Student: How can a nanobody cover a hydrophobic patch of proline, valine and methionine while satisfying the polar and charged side chains around it? The target is a Lactobacillaceae ribosomal protein eL8/eL30/eS12/Gadd45 domain-containing protein.

Target sequence: MTIQPAQEKKILGLLGLAQRARQLTTGEELVVAGLSKKQITLVFLASDTGVNTQKKIKDKANFNHIPVVEIFTTQQLTQAIGQPRKVIGVNDPGFAKGMVSLMR

Starting nanobody: QVQLVESGGGVVQPGRSLRLSCAASGFDIFLFIMGWYRQAPGKQRELVASIKAFSDRTNYADSVKGRFTISRDNSKNTMYLQMNSLKPEDTAVYYCAKAPGLDSPEADYWGQGTQVTVSS

Folding the sequences together gives this model.
């Protein structure tokens, strides 16, 4: 694990801000559609997601050259955005860039 | 545009070592799962080693565990495969690939491959 706990909290905070700014697409079907329409710049996939959903999301994201972050559990993502989700797409490139910068 | 360029292949005797390089352009290798695949004549392409996005976590085929090491240098956007204790069975074309996951042998981007031949 290359990401420090303080950086993890900041990334989850940015997810919460993005949710309040309506810059997230959440849920497997909407994220798959959003990837195809180039509306998503970064995907968060819960680390405890089932293998079939993992493959579906990763294949679609990879085909569209969208990175997938798998370091957070469903519980962590749920707490960050205020609803239970295993798959979250970040629509806004600015939020996505900020989150990626914290992972370096 | 995504490009992957492999280098470092060659002909070596059993027991020797080679280091393969994969120079990537058009994307940041830190952000994606990267892998080394190989294909021997008449055989299907198989995953040899992979390295996860956003981490240094790796996975290896059983046939190469303890002998091969995958790594990357994010500052050079380059992935490596250190191949030690080479055996004739390691003879294959080796491909660098951007792959969606461990259970997907058909990555969307491949290099052109580099030949590794292990023979006496």

Tutor: All structures and binding outcomes here come from computation rather than measurement. Numbering is sequential along each chain, and every mutation is in the binder.

Student: What does Phe30Asn do in CDR1?

Tutor: It is predicted to impair binding. Phe30 rests against target Met103, and a small amide probably cannot replace that hydrophobic contact. The mutant has no reliable pose.

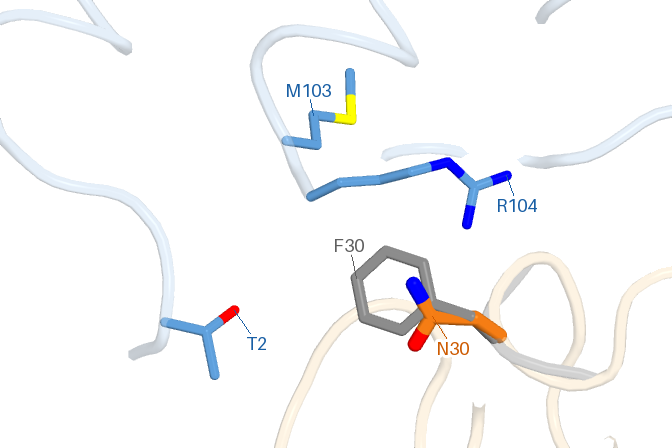
Phe30Asn overlaid on the earlier pose near target Met103 and Arg104, with the old side chain gray, the new orange and target residues blue. The close-ups each come from a single predicted structure, whose polar contacts are dashed; some don't hold up in repeat predictions, and the text doesn't count them.

Student: And Asp28Pro, in the same loop?

Tutor: Predicted binding is reduced. Asp28 forms a salt bridge with target Arg104. Proline's placement is uncertain, but it has no charge to offer.

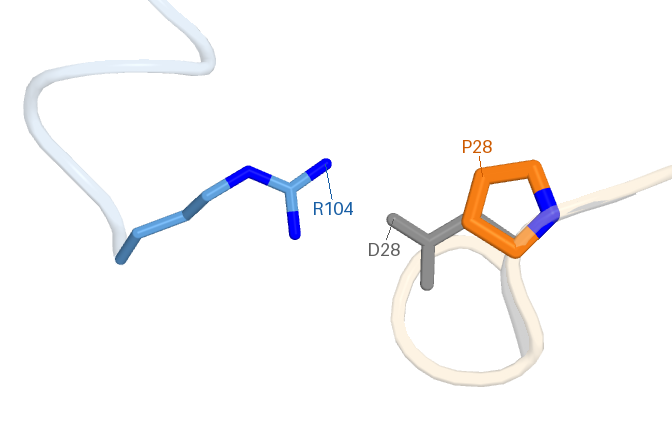
Asp28Pro overlaid on the earlier pose beside target Arg104.

Student: What about Pro100Asn with Leu102Phe in CDR3?

Tutor: This mutant is predicted to bind more weakly. Pro100 lies against target Lys58 and Asn62, while Leu102 has no lasting contact. Without a dependable new pose, the cause is unclear.

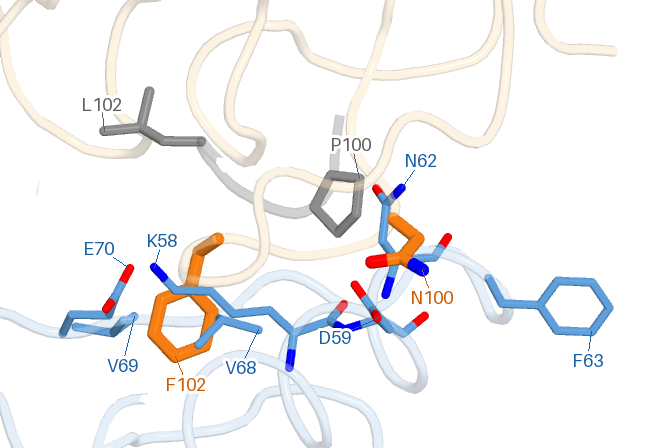
Pro100Asn and Leu102Phe overlaid on the earlier pose near target Lys58, Asn62 and Val68.

Student: Phe32Tyr in CDR1, with Asp103Ala and Tyr109Glu in CDR3?

Tutor: The combination is predicted to be deleterious. Phe32 covers target His65, Ile66 and Pro67, binder Tyr109 leans on and hydrogen-bonds to that histidine, and Asp103 has no steady partner. The new arrangement is uncertain, but extra polarity may suit this surface poorly.

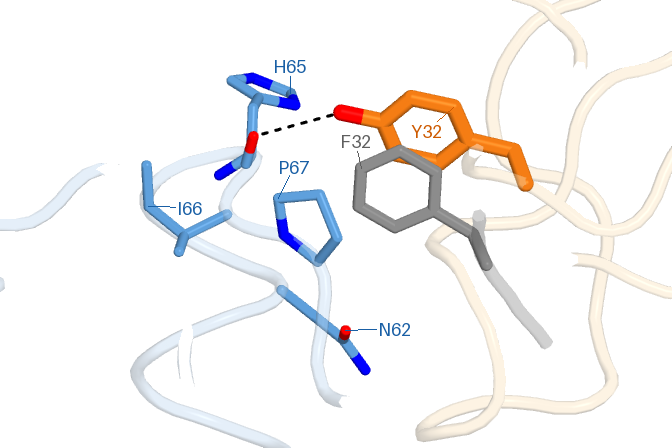
Phe32Tyr near target His65, Ile66 and Pro67.

Student: Phe54Tyr in CDR2, together with Pro100Asn?

Tutor: The pair is predicted to impair binding. Phe54 sits on target Pro67, Val68, Val69 and Met103, where a hydroxyl might be costly to bury. The mutant cannot be placed reliably, so neither mutation can be blamed.

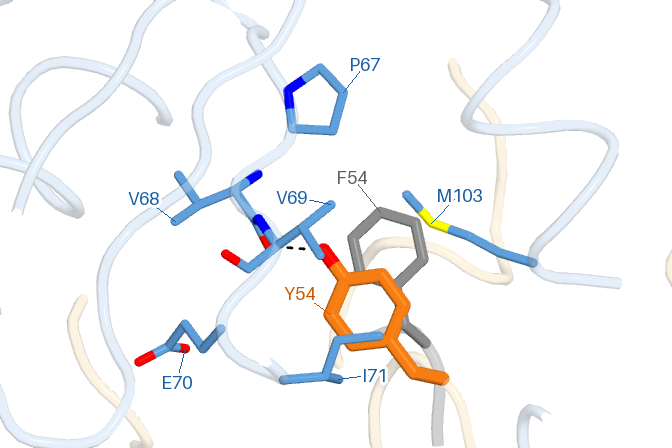
Phe54Tyr near target Pro67, Val69 and Met103.

Student: And Pro100Asn alone?

Tutor: Predicted binding is improved, making this the running best. Asn100 only grazes target Lys58, Asp59 and Asn62, so contacts do not explain the gain; removing proline may relax the loop. The result suggests that Leu102Phe and Phe54Tyr were the liabilities in their pairs.

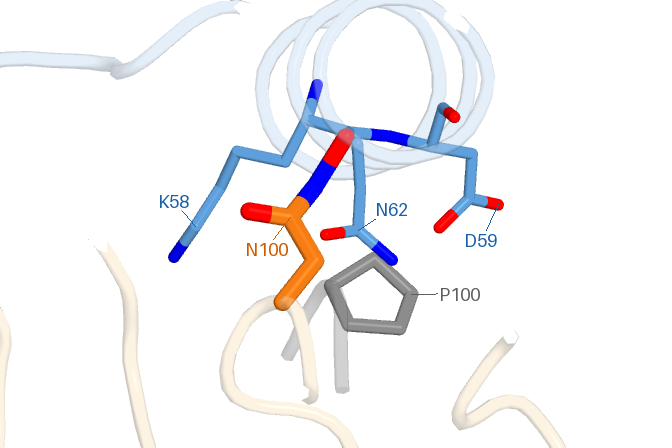
Pro100Asn near target Lys58, Asp59 and Asn62.

Student: From there, what about Ala53Ser in CDR2, with Asn100Leu and Asp108Asn in CDR3?

Tutor: This mutant is predicted to bind more tightly, and all three mutations carry forward. Leu100 rests on target Asn62 and makes a backbone hydrogen bond to it. Asp108 touched and hydrogen-bonded to that residue, and Asn108 bonds to its backbone. Ser53 brushes target Val68, where alanine had no steady contact, and binder Lys52 gains a salt bridge with target Glu70. These links may help, but no mutation earns individual credit.

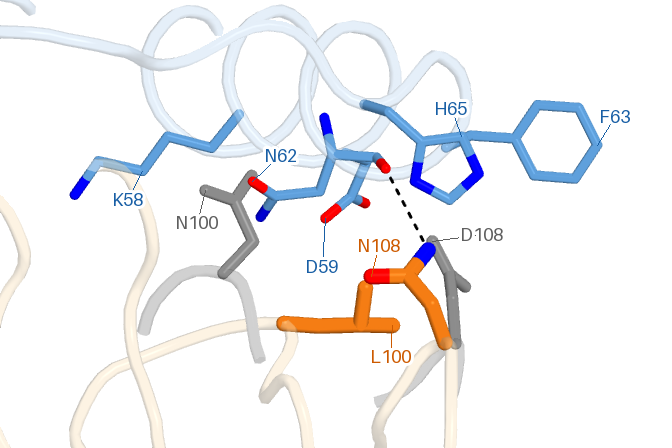
Asn100Leu and Asp108Asn near target Asn62, Phe63 and His65.

Student: Phe54Val with Asp56Val in CDR2?

Tutor: Predicted binding is reduced. Of phenylalanine's partners, Val54 keeps only target Met103. Val56 loses aspartate's contact with target Met1, including a hydrogen bond to its backbone. Either loss could matter.

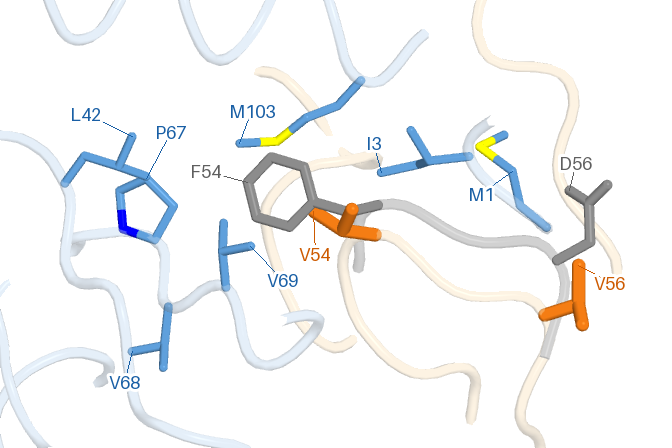
Phe54Val and Asp56Val near target Met1, Pro67 and Met103.

Student: Leu31Trp in CDR1, with Ser55Tyr and Asp56Ser in CDR2?

Tutor: They are predicted to be strongly deleterious. Trp31 keeps leucine's target partners, Pro67 and Val100, and adds Val69 and Met103. Tyr55 hydrogen-bonds to target Glu70, whereas serine grazed target Met1. But Ser56 lets go of that methionine, the binder's Lys52 salt bridge disappears, and binder Phe30 and Phe32 lose target Met103 and Pro67, respectively. The larger rings may shift the binder, costing more than the new contacts repay.

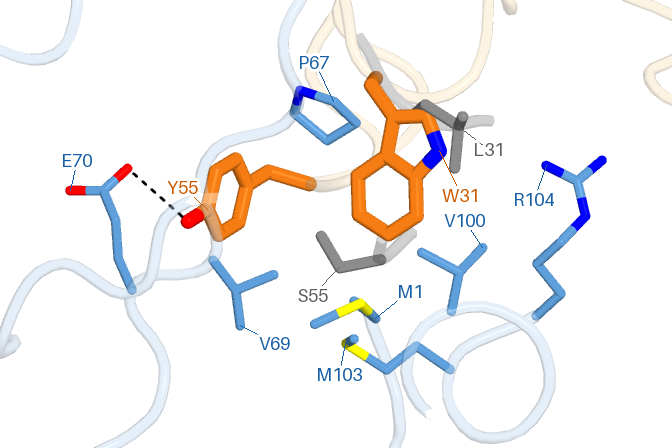
Leu31Trp and Ser55Tyr near target Pro67, Glu70 and Val100.

Student: What does Phe54His do?

Tutor: It is predicted to impair binding severely, leaving no trustworthy pose. Histidine keeps a ring, but is probably too polar for the hydrophobic patch around target Val69 and Met103.

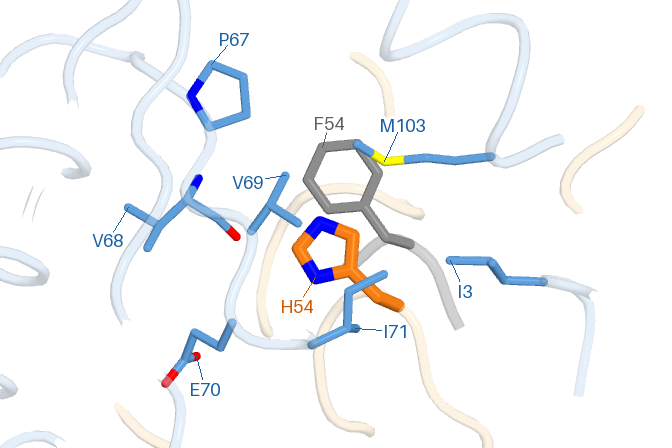
Phe54His near target Pro67, Val69 and Met103.

Student: Phe54Pro with Ser55Asp?

Tutor: Predicted binding is greatly reduced. The geometry is unresolved, but proline probably covers less of the patch than phenylalanine, and Asp55 may repel target Glu70.

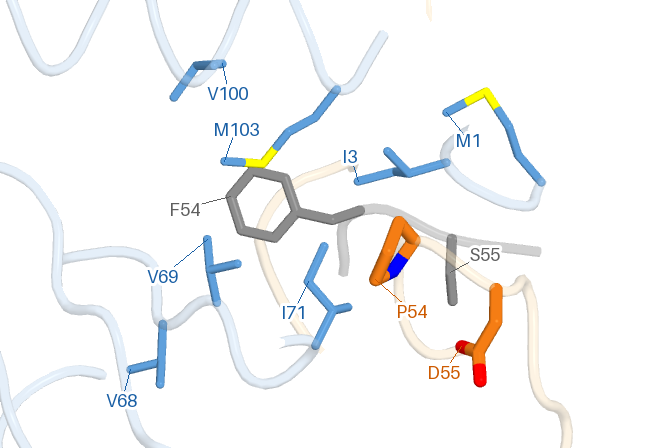
Phe54Pro and Ser55Asp near target Met1, Val69 and Met103.

Student: Phe54Leu with Leu100Val?

Tutor: This mutant is predicted to bind more weakly. Leu54 keeps target Val69 and Met103 but loses Pro67 and Val68. Val100 only skims target Asn62, without leucine's backbone hydrogen bond. Either change could be responsible.

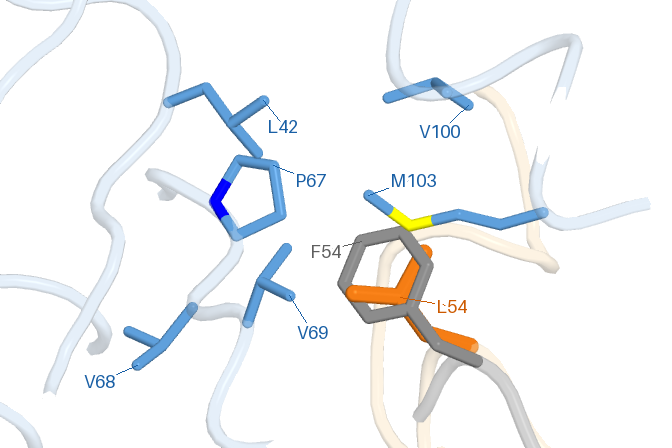
Phe54Leu near target Pro67, Val69 and Met103.

Student: Leu31Thr, with Lys98Phe and Leu100Ile in CDR3?

Tutor: Together they are predicted to impair binding greatly. Threonine offers less hydrophobic surface to target Pro67 and Val100, phenylalanine cannot replace lysine's hydrogen bond to target His65, and isoleucine's branching may fit poorly beside target Asn62. These are inferences, since the pose is uncertain.

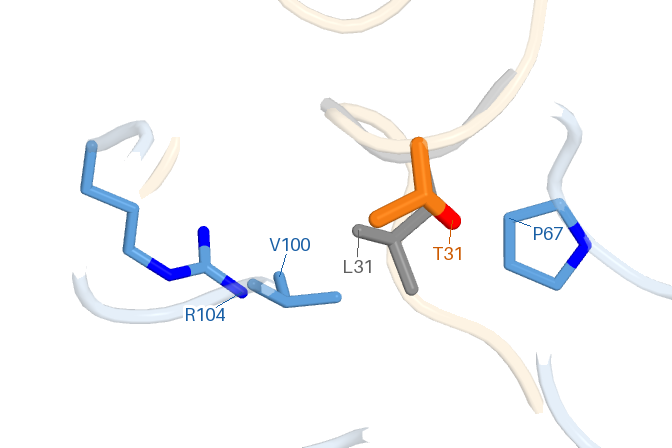
Leu31Thr near target Pro67, Val100 and Arg104.

Student: Phe30Trp with Phe32Leu?

Tutor: Predicted binding is sharply reduced. In the running best, Phe30 meets target Met103 and Arg104, and Phe32 spans target His65 to Pro67. Enlarging one and shrinking the other may unseat CDR1, though no reliable structure shows how.

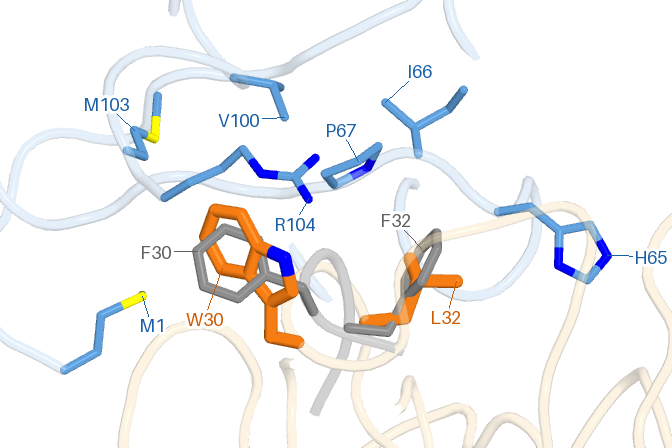
Phe30Trp and Phe32Leu near target His65, Pro67, Met103 and Arg104.

Student: Phe32Ile with Phe54Leu?

Tutor: This mutant is predicted to bind much more tightly and becomes the running best. Ile32 keeps only target His65, while Leu54 trades target Val68 for Val100 and retains Pro67, Val69 and Met103. Binder Phe30 also reaches target Val100. Target His65 loses binder Tyr109, but now lies against binder Lys98 and hydrogen-bonds to binder Asn108. The smaller side chains may together let the loops settle into a better fit.

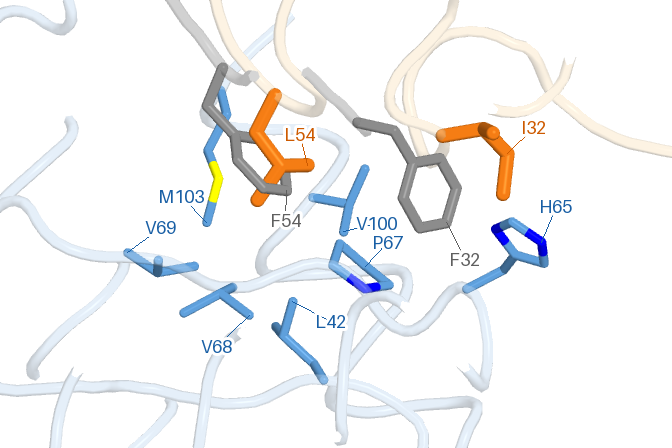
Phe54Leu and Phe32Ile near target His65, Pro67, Val100 and Met103.

Student: Lys98Thr, Leu100Ser and Asn108Gln?

Tutor: The set is predicted to be highly deleterious. Lys98 and Asn108 both engage target His65, and Leu100 lightly touches target Asn62, Phe63 and His65. Shortening two side chains and lengthening the amide may spoil that fit, though the new contacts cannot be read with confidence.

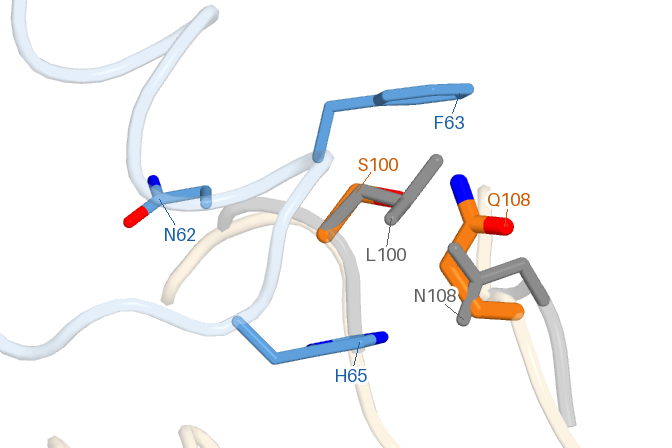
Asn108Gln and Leu100Ser overlaid on the earlier pose near target Asn62, Phe63 and His65.

Student: And Leu54Phe?

Tutor: The mutant is predicted to bind far more weakly. Leucine's fit against target Pro67, Val69, Val100 and Met103 gives way to an uncertain pose. This isolates leucine's advantage when the binder has Ile32. Phenylalanine was accommodated alongside Phe32, so the positions may be coupled.

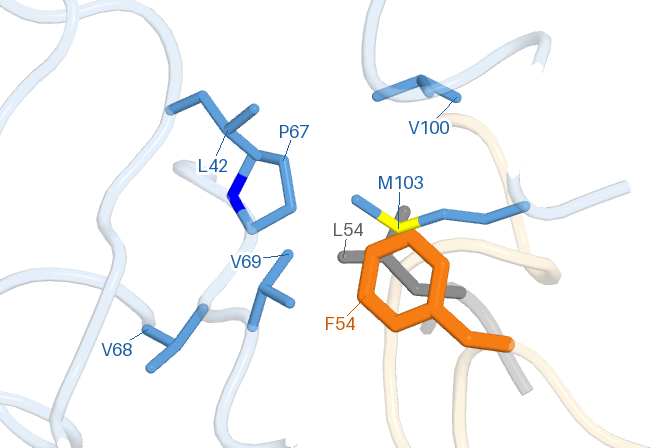
Leu54Phe near target Pro67, Val69, Val100 and Met103.

Student: Which design is best overall?

Tutor: The one carrying Phe32Ile, Ala53Ser, Phe54Leu, Pro100Leu and Asp108Asn. It is predicted to bind much more tightly than the start, with a confidently modelled interface.

Final sequence: QVQLVESGGGVVQPGRSLRLSCAASGFDIFLIIMGWYRQAPGKQRELVASIKSLSDRTNYADSVKGRFTISRDNSKNTMYLQMNSLKPEDTAVYYCAKALGLDSPEANYWGQGTQVTVSS

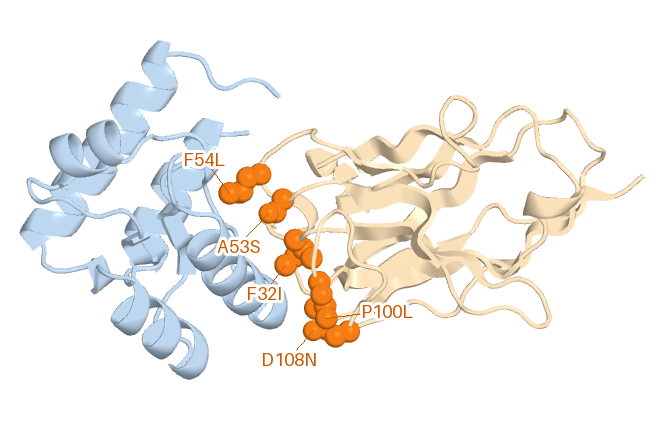
The final complex, with the target pale blue, the binder pale orange and side chains that differ from the start as orange spheres.

Student: What does this target want from a binder?

Tutor: The predictions favor hydrophobic side chains, binder Phe30, Leu31 and Leu54, over target Pro67, Val69, Val100 and Met103. Around them, they favor complementary charges: binder Asp28 for target Arg104, and binder Lys52 for target Glu70. Target His65 is best served by binder Ile32, Lys98 and a hydrogen bond from Asn108, with Leu100 nearby.

They argue against proline at binder position 28, a small polar residue at 30 and polar rings at 54. Tryptophan in CDR1 also looks unfavorable, though it appears only in combinations. Above all, they favor side chains that fit together: Leu54 belongs to a mutant with weaker predicted binding alongside Phe32 and Val100, and to the best design alongside Ile32 and Leu100.